The large ribosomal subunit protein bL21 of Leptospira interrogans serogroup Icterohaemorrhagiae serovar Lai poses a problem of mixed chemistry. At the site considered here, its strands display oily and aromatic side chains alongside positive charges and polar backbone groups. A binder has to cover the oily surface while leaving the polar groups with suitable partners or access to water.

Target sequence: MYAIISVGNRQYKVTQDQEFLTEKTGKNAGESFDAKVLLFAESNNKVHIGQPELKTARVSLKVLEDVKGDKIHGYVYKRRKNYQKAWGHRQQLQKVKVVSLSAV

Starting binder, a 120-residue nanobody: QWQLVESGGGLVQAGGSLRLSCTASGFPVRGNHVGWYRQTAGNEREWVALILDDGPPAYADSVKGRFTISRDNAKNTVYLQMNSLKPEDTAVYYCTALVSMPGPILDTYWGQGTPVTVSS

This is the structural model for those sequences.
Amino acid sequence: MYAIISVGNRQYKVTQDQEFLTEKTGKNAGESFDAKVLLFAESNNKVHIGQPELKTARVSLKVLEDVKGDKIHGYVYKRRKNYQKAWGHRQQLQKVKVVSLSAV
Amino acid sequence: QWQLVESGGGLVQAGGSLRLSCTASGFPVRGNHVGWYRQTAGNEREWVALILDDGPPAYADSVKGRFTISRDNAKNTVYLQMNSLKPEDTAVYYCTALVSMPGPILDTYWGQGTPVTVSS
């Protein structure tokens, strides 16, 4: 059983109790929120696919801690923009945990 | 480096058939989520058909029974057989892949699109 979710501008394949890093969610450590679900695969090979969002499925994430990431190297390689901001910017990340997944 | 290249689009009469192909470079179609979306002018892309890494193919209700998705892992190619075409199927068809990266991250790839026009 897994889900494909969107948090920020990224997609993640997640399972129950999985922890991972994502962009800031607007929530504080200890808070939970529901992720946008794009696809939900049940253990019995039944798959639910959104158009583009699957609103009947629920994936709840809990924010565990704030984390500062590494500098964004891809942004540095694209020197067509104000790279001084990119060099001084560290991603504000949060560690989250999948606390529940439900197809319905 | 990693790319999807579609082919097979064109003009067809209502009731006719077309077969779309999508060849992947740089990653295998096996083990990844691959499929087709379509877009009409002024609208968001809508899902058409998807093959999951280990699951059966899934289809949007509007095409179920008329369209068949398949893949050939040896040719690294995904196909969409479109039968009993209707004017409502007129769209640009995009091949897409959701490719597993280290950890839970998925990278999304789109082809350039192949236009399909179904005349009445």
């Amino acid at each position: 059983m897994y889900a494909i979710i969107s948090v920020g501008n990224r997609q993640y394949k997640v399972t129950q109790d999985q922890e991972f890093l994502t962009e800031k969610t607007g929530k504080n450590a200890g808070e939970s929120f529901d992720a946008k679900v794009l696809l939900f695969a049940e253990s019995n090979n039944k798959v639910h696919i959104g158009q583009p969002e699957l609103k009947t499925a629920r994936v709840s994430l809990k924010v565990l801690e704030d984390v500062k990431g590494d500098k964004i190297h891809g942004y540095v390689y694209k020197r067509r923009k104000n790279y001084q901001k990119a060099w001084g910017h560290r991603q504000q990340l949060q560690k989250v945990k999948v606390v529940s997944l439900s197809a319905v | 480096q990693w790319q999807l290249v579609e082919s097979g689009g064109g003009l067809v009469q209502a009731g006719g058939s077309l077969r779309l192909s999508c060849t992947a470079s740089g990653f295998p179609v096996r083990g990844n989520h691959v499929g087709w979306y379509r877009q009409t002018a002024g609208n968001e892309r809508e899902w058409v058909a998807l093959i999951l890494d280990d699951g059966p193919p899934a289809y949007a209700d509007s095409v179920k029974g008329r369209f068949t998705i398949s893949r050939d892992n040896a040719k690294n190619t995904v196909y969409l057989q479109m039968n009993s075409l209707k004017p409502e199927d007129t769209a640009v068809y995009y091949c897409t892949a959701l490719v597993s990266m280290p950890g839970p991250i998925l990278d999304t790839y789109w082809g350039q699109g192949t236009p399909v026009t179904v005349s009445s």

All structures here are predicted, and the outcomes are computed from their interfaces rather than measured. Residues are numbered sequentially along each chain, without an antibody numbering scheme. Each variant is compared with the working design, meaning the best binder so far.

What happens with P to Y at position 104, where the binder's CDR3 proline rests against target Y12 and F20 and shares a backbone hydrogen bond with target K13?

Prediction: The modelled interface holds about level, so proline stays. Tyrosine keeps the backbone bond and touches target Q18 and F20, while binder W47 stops packing against target Q51. Gains and losses may cancel.

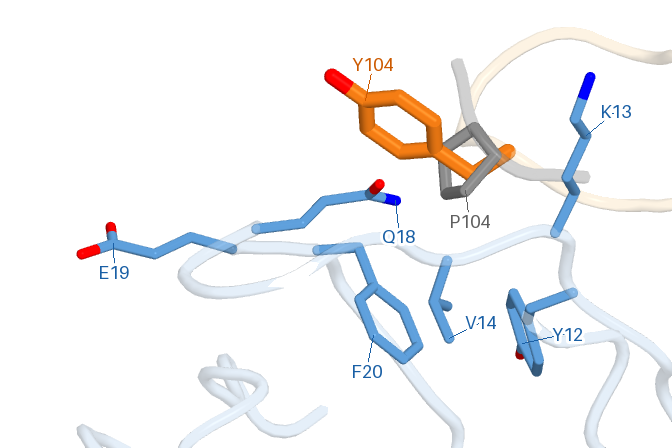
P to Y at position 104 near target Y12, K13, Q18 and F20, with the old side chain gray, the new one orange and target residues blue. Dashes in these pictures mark polar contacts in a single prediction; the discussion ignores those that don't recur across predictions.

In CDR2, binder L50 lies against target I49. What does L to F at position 50 do?

Prediction: The predicted effect is neutral, and leucine remains. The ring also meets target I49, and binder framework residue W47 gains a hydrogen bond to that residue's backbone, without evident benefit.

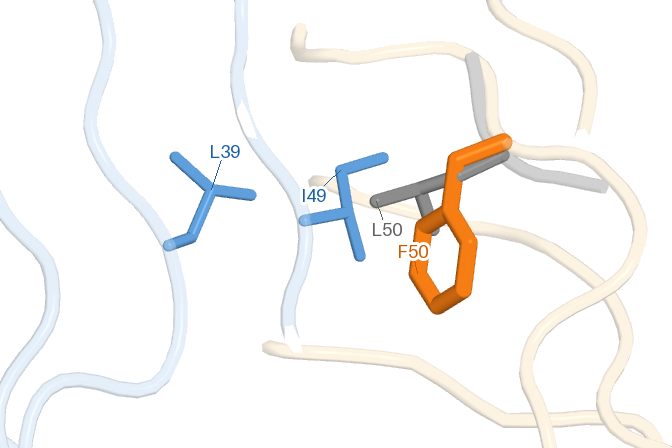
L to F at position 50, with target L39 and I49.

What about H to F at position 33, where the binder's CDR1 histidine touches and hydrogen-bonds to target Y2?

Prediction: This edit is predicted to strengthen binding and enters the working design. Phenylalanine gives up the hydrogen bond but contacts target Y2, I4 and K13. Broader nonpolar contact probably suits this patch better than the polar link.

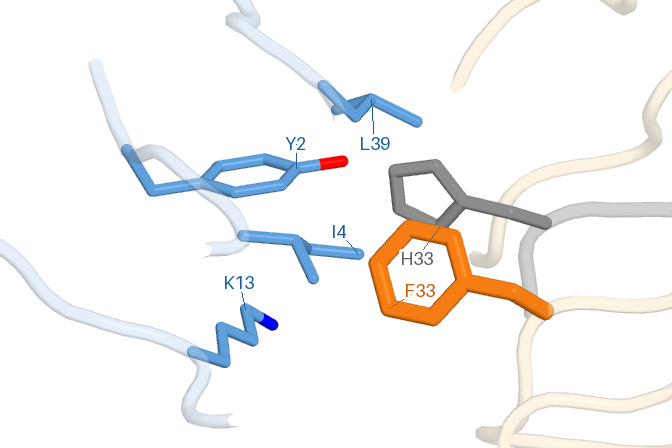
H to F at position 33, among target Y2, I4, K13 and L39.

How does P to G at position 104 fare, removing the ring that meets target Y12 and F20?

Prediction: The modelled interface deteriorates, and proline is kept. No reliable bound arrangement emerges, so new contacts cannot be read. Glycine may leave the loop too flexible.

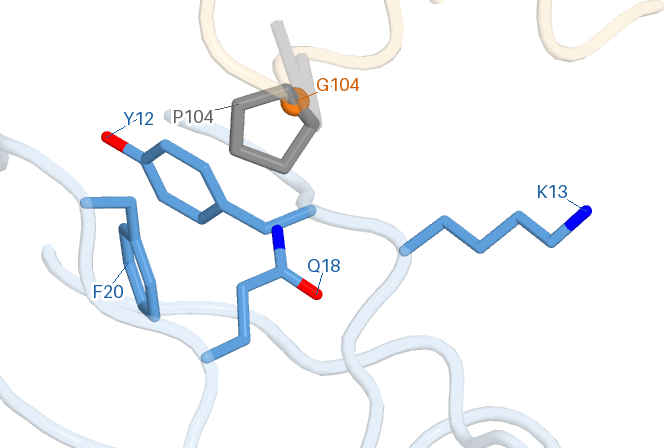
P to G at position 104, with target Y12, K13 and F20.

What follows from L to F at position 98 with P to S at position 104, when the old CDR3 residues touch target I4 and the target's Y12 and F20 rings, respectively?

Prediction: Predicted binding is about unchanged, and neither edit is adopted. Binder F98 still meets target I4. Serine retains the backbone bond to target K13 and hydrogen-bonds to target Q18, perhaps making up for the lost packing.

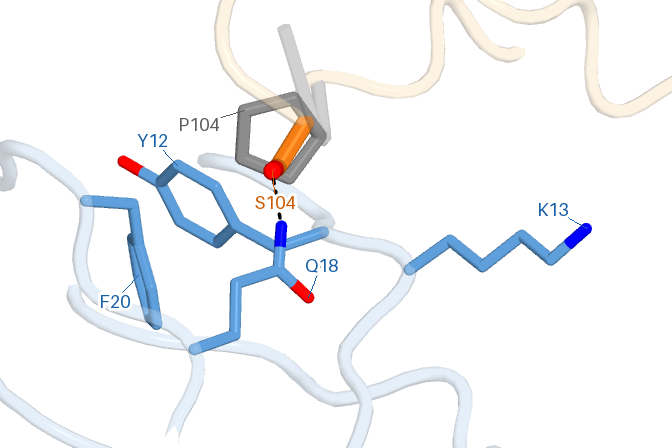
P to S at position 104, near target Y12, K13, Q18 and F20.

Binder L98 contacts target I4, while binder Y109 has no lasting partner. What comes of L to I at position 98 with Y to N at position 109?

Prediction: The predicted effect is strongly negative, and both edits are dropped. The binder cannot be placed with confidence. Isoleucine's branching near the backbone or the loss of the tyrosine might disturb CDR3, but this variant cannot separate them.

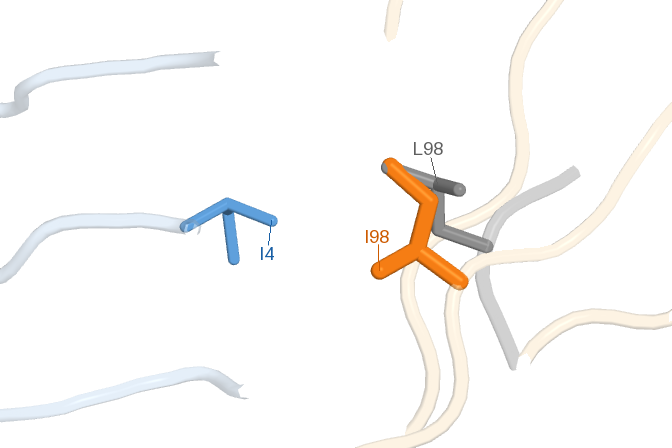
L to I at position 98, beside target I4.

What does Y to T at position 109 do alone, given that the tyrosine makes no consistent target contact?

Prediction: The modelled interface is much the same, and tyrosine stays. Threonine finds no regular partner either. The ring seems dispensable, which casts suspicion on the previous variant's isoleucine without clearing its asparagine.

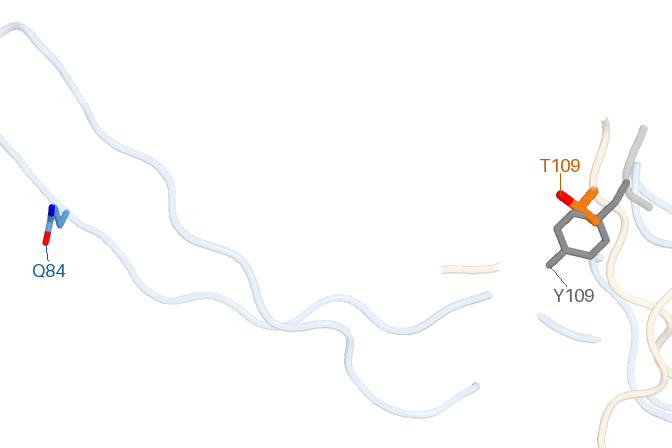
Y to T at position 109, with target Q84.

And L to M at position 98, replacing the leucine that leans on target I4?

Prediction: The modelled interface improves, and methionine is carried forward. Its partner is still target I4, so the contacts alone do not explain the gain. An unbranched, flexible chain may fit more easily.

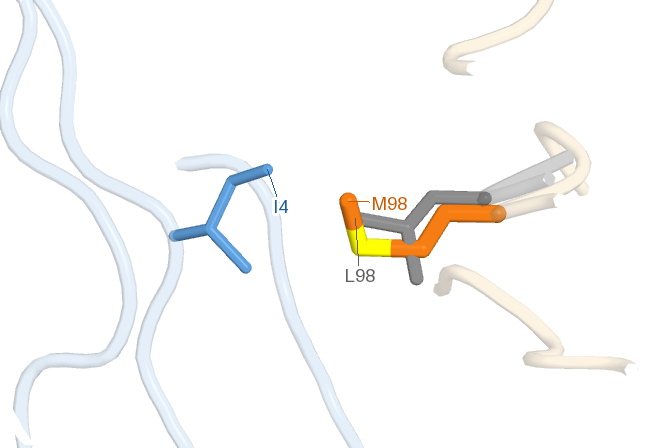
L to M at position 98, next to target I4.

Binder A58 grazes target I49, and binder I105 lies against target R10 and Y12. What happens with A to I at position 58 plus I to G at position 105?

Prediction: The pair is predicted to weaken binding and is set aside. Binder I58 reaches target V47 and I49, but glycine only skims target R10, Q11 and Y12. Lost packing or stiffness in CDR3 may outweigh the added contact, though neither edit is isolated.

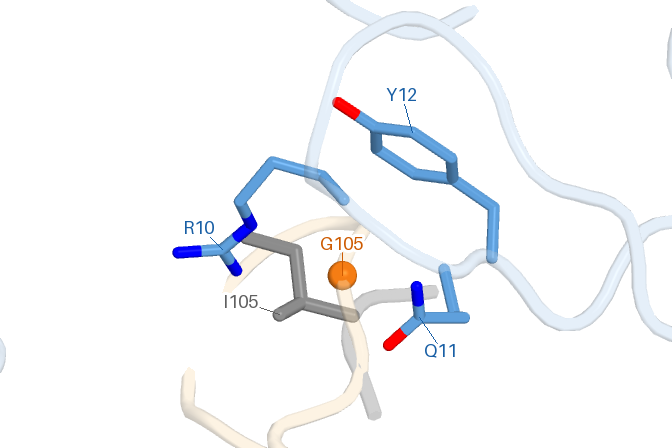
I to G at position 105, along target R10, Q11 and Y12.

With binder F33 and M98 now in place, how does L to F at position 50 affect the leucine's contact with target I49?

Prediction: The predicted effect is negative this time, so leucine stays. Phenylalanine has no stable target contact, although binder W47 gains contact with target G50 and binder A58 with target I49. The larger ring may fit less readily in this background.

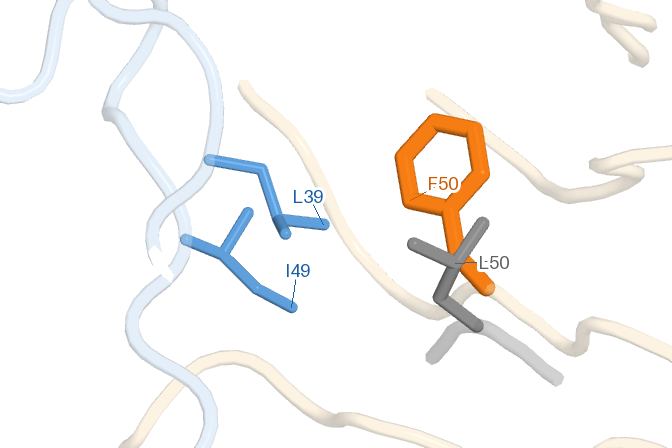
L to F at position 50, near target L39 and I49.

What about P to Q at position 104 with I to T at position 105, whose old side chains together cover target R10, Y12 and F20?

Prediction: The modelled interface deteriorates, and the working design stands. Glutamine keeps the backbone bond to target K13 and hydrogen-bonds to target Q18, while threonine touches target R10. Binder L106 loses contact with target K13, and binder T108 loses its hydrogen bond to target Q11. Uncovering the target's aromatic rings may loosen the whole stretch.

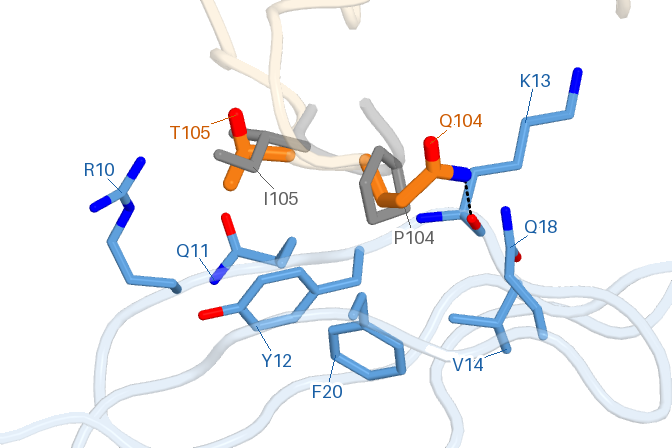
P to Q at position 104 and I to T at position 105, with target R10, Y12, Q18 and F20.

What is the effect of I to R at position 105, where isoleucine touches target R10 and Y12?

Prediction: Arginine is predicted to strengthen binding and joins the working design. It keeps contact with target Y12 but brings its positive charge near target R10, so the gain has no obvious explanation in the contacts. A favorable interaction with the tyrosine ring might outweigh the repulsion.

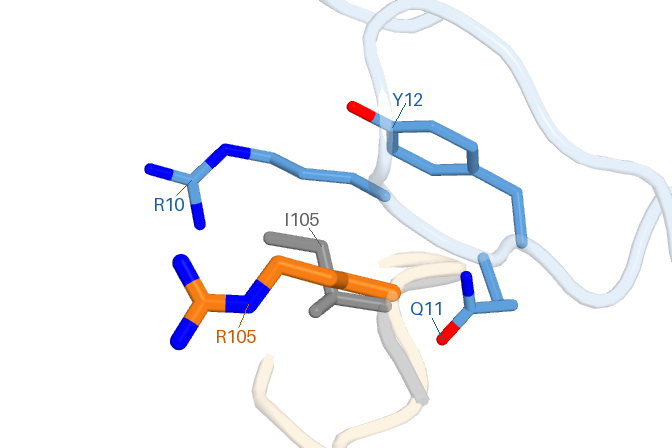
I to R at position 105, beside target R10, Q11 and Y12.

Binder F33 sits against target Y2, I4 and K13. What does adding a hydroxyl, through F to Y at position 33, do?

Prediction: The predicted effect is negative, and phenylalanine is retained. Tyrosine hydrogen-bonds to target Y2 and K13 but packs only against Y2. As with histidine, polar bonds seem a poor substitute for wider nonpolar contact.

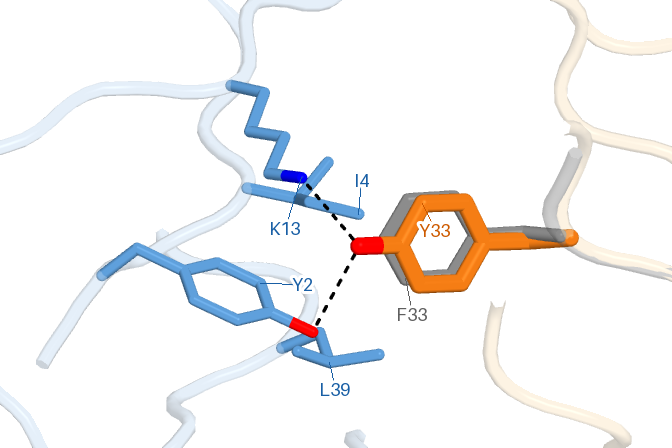
F to Y at position 33, with target Y2, I4 and K13.

How does the present working design respond to P to G at position 104, where proline still meets target Y12 and F20?

Prediction: The modelled interface deteriorates sharply, so proline remains. The backbone bond to target K13 survives, but the aromatic contacts vanish and binder M98 loses target I4. Binder W47 gains a hydrogen bond to the backbone of target I49. Since tyrosine and serine are tolerated in earlier variants, glycine's flexibility is a likely cause.

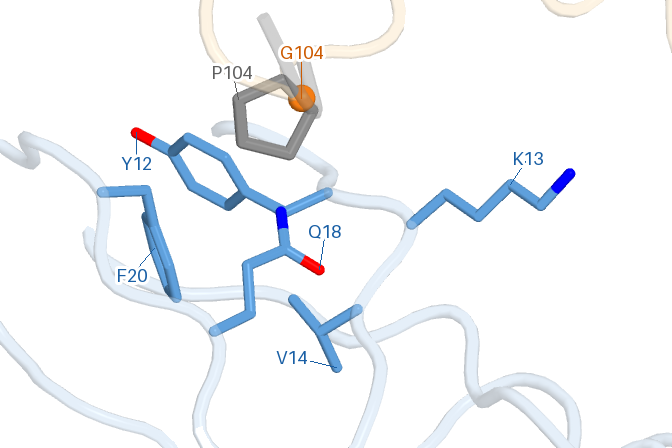
P to G at position 104, near target Y12, K13, Q18 and F20.

What comes of A to V at position 58 with M to G at position 101, when the alanine only brushes target I49 and the methionine has no regular target partner?

Prediction: Together they are predicted to weaken binding, and neither is kept. Valine contacts target V47 and I49, while glycine stays unengaged. Either a looser CDR3 or extra bulk at binder position 58 could be responsible.

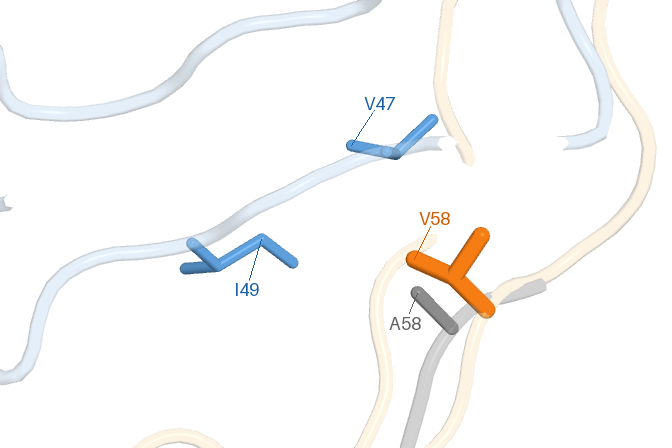
A to V at position 58, with target V47 and I49.

Binder P56 touches target N45, and binder M98 touches target I4. What follows from P to Y at position 56 with M to R at position 98?

Prediction: The predicted effect is positive, and both edits are carried forward. Tyrosine spans target loop residues N44 and N45. Arginine keeps the contact with target I4 and hydrogen-bonds to target Q11, plausibly using its hydrocarbon stem for one and its polar tip for the other. Either edit could supply the gain.

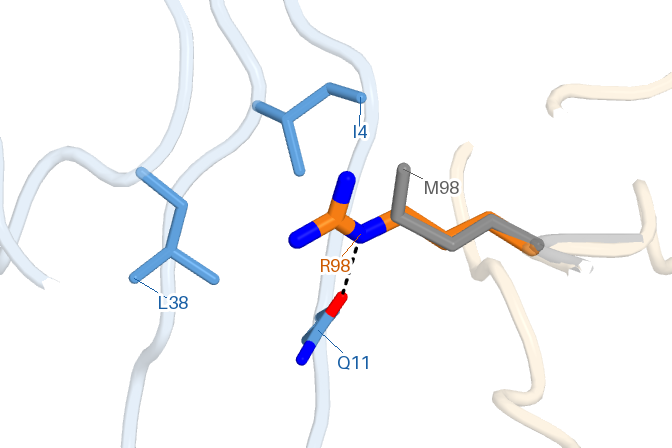
M to R at position 98, among target I4, Q11 and L38.

What about L to K at position 50 with D to H at position 54, where the leucine presses on target I49 and the aspartate hardly reaches target N44?

Prediction: The modelled interface deteriorates, and the pair is discarded. Histidine contacts target N44 and hydrogen-bonds to its backbone, and binder Y56 reaches target V47. Lysine, however, only grazes target I49, and binder W47 loses its backbone hydrogen bond to target Q51. Placing a charge beside an oily patch may be the larger cost.

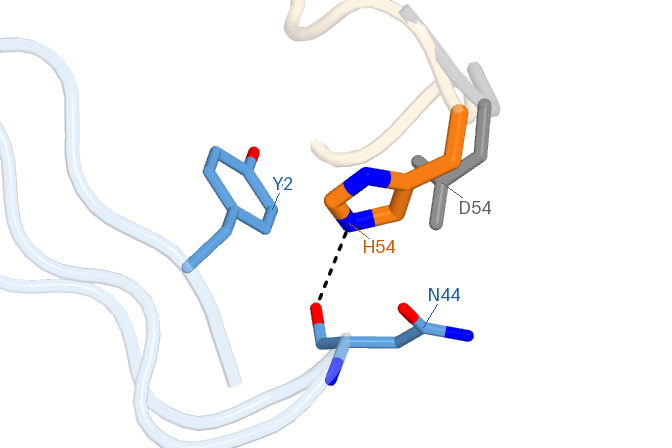
D to H at position 54, with target Y2 and N44.

How does Y to N at position 56 fare, replacing the ring that lies on target N44 and N45?

Prediction: The predicted effect is roughly neutral, and tyrosine stays. Asparagine makes no persistent target contact, so the ring's contacts appear to add little. This points indirectly to binder R98 as the source of the earlier paired gain.

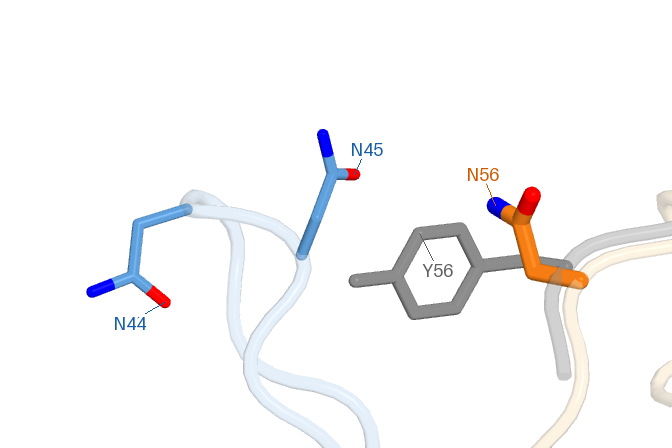
Y to N at position 56, beside target N44 and N45.

Binder F33 contacts target Y2, I4 and K13, and binder D53 forms a salt bridge with that same lysine. What happens with F to M at position 33 plus D to R at position 53?

Prediction: This variant is predicted to weaken binding greatly and is not adopted. Methionine touches only target Y2 and I4, arginine puts a positive charge near target K13, and binder Y56 loses target N44. Turning attraction into repulsion is a likely cause, although losing the ring may contribute.

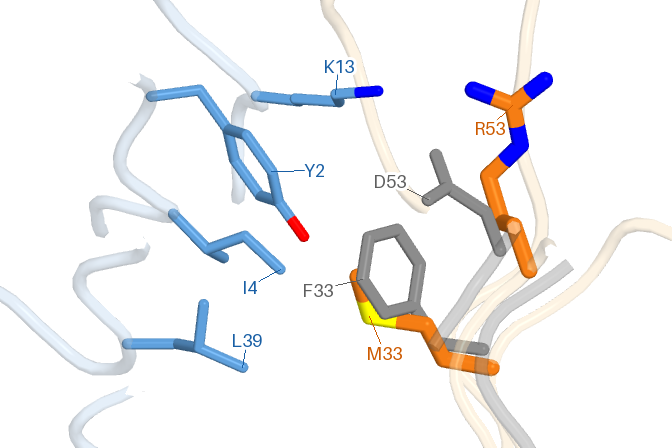
F to M at position 33 and D to R at position 53, with target Y2, I4 and K13.

The best design overall differs from the start by H to F at position 33, P to Y at position 56, L to R at position 98 and I to R at position 105. Its interface is modelled with confidence, and its predicted binding is far better than the starting binder's.

Final sequence: QWQLVESGGGLVQAGGSLRLSCTASGFPVRGNFVGWYRQTAGNEREWVALILDDGYPAYADSVKGRFTISRDNAKNTVYLQMNSLKPEDTAVYYCTARVSMPGPRLDTYWGQGTPVTVSS

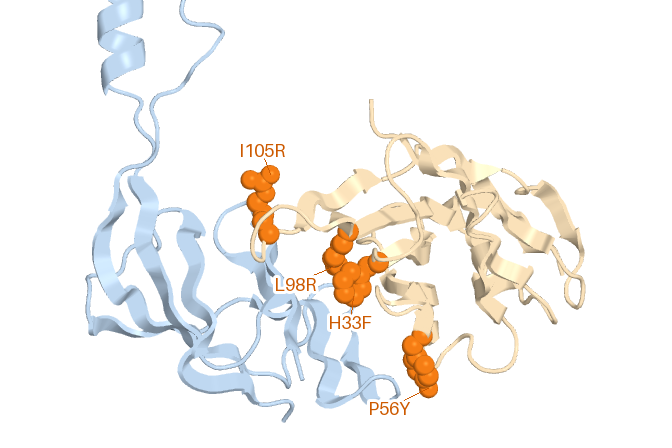
The whole final complex, with the target pale blue, the binder pale orange and the side chains that differ from the start as orange spheres.

What does this target want from a binder? The predictions favor a CDR3 that pairs with the target's strand, through backbone bonds from binder P104 to target K13 and from binder L106 to target Q11. Binder L106 also covers target I4 and Y12, and binder T108 hydrogen-bonds to target Q11, though neither position is varied. Binder position 104 suits proline and can tolerate tyrosine or serine. Position 105 does best with arginine against target Y12, and position 98 with a long, flexible side chain over target I4, such as methionine or arginine.

Beyond CDR3, the predictions favor phenylalanine at binder position 33 and leucine at 50, with binder W47 and L52 helping to cover target I49 and V47. An acid at binder position 53, facing target K13, seems worth keeping, while position 56 looks permissive. The clearest things to avoid in the binder are glycine at 104 and polar rings at 33, and phenylalanine at 50 is neutral at best. Paired edits also argue, less firmly, against positive charge at 50 or 53, isoleucine at 98, larger side chains at 58, glycine at 101 or 105, and threonine at 105.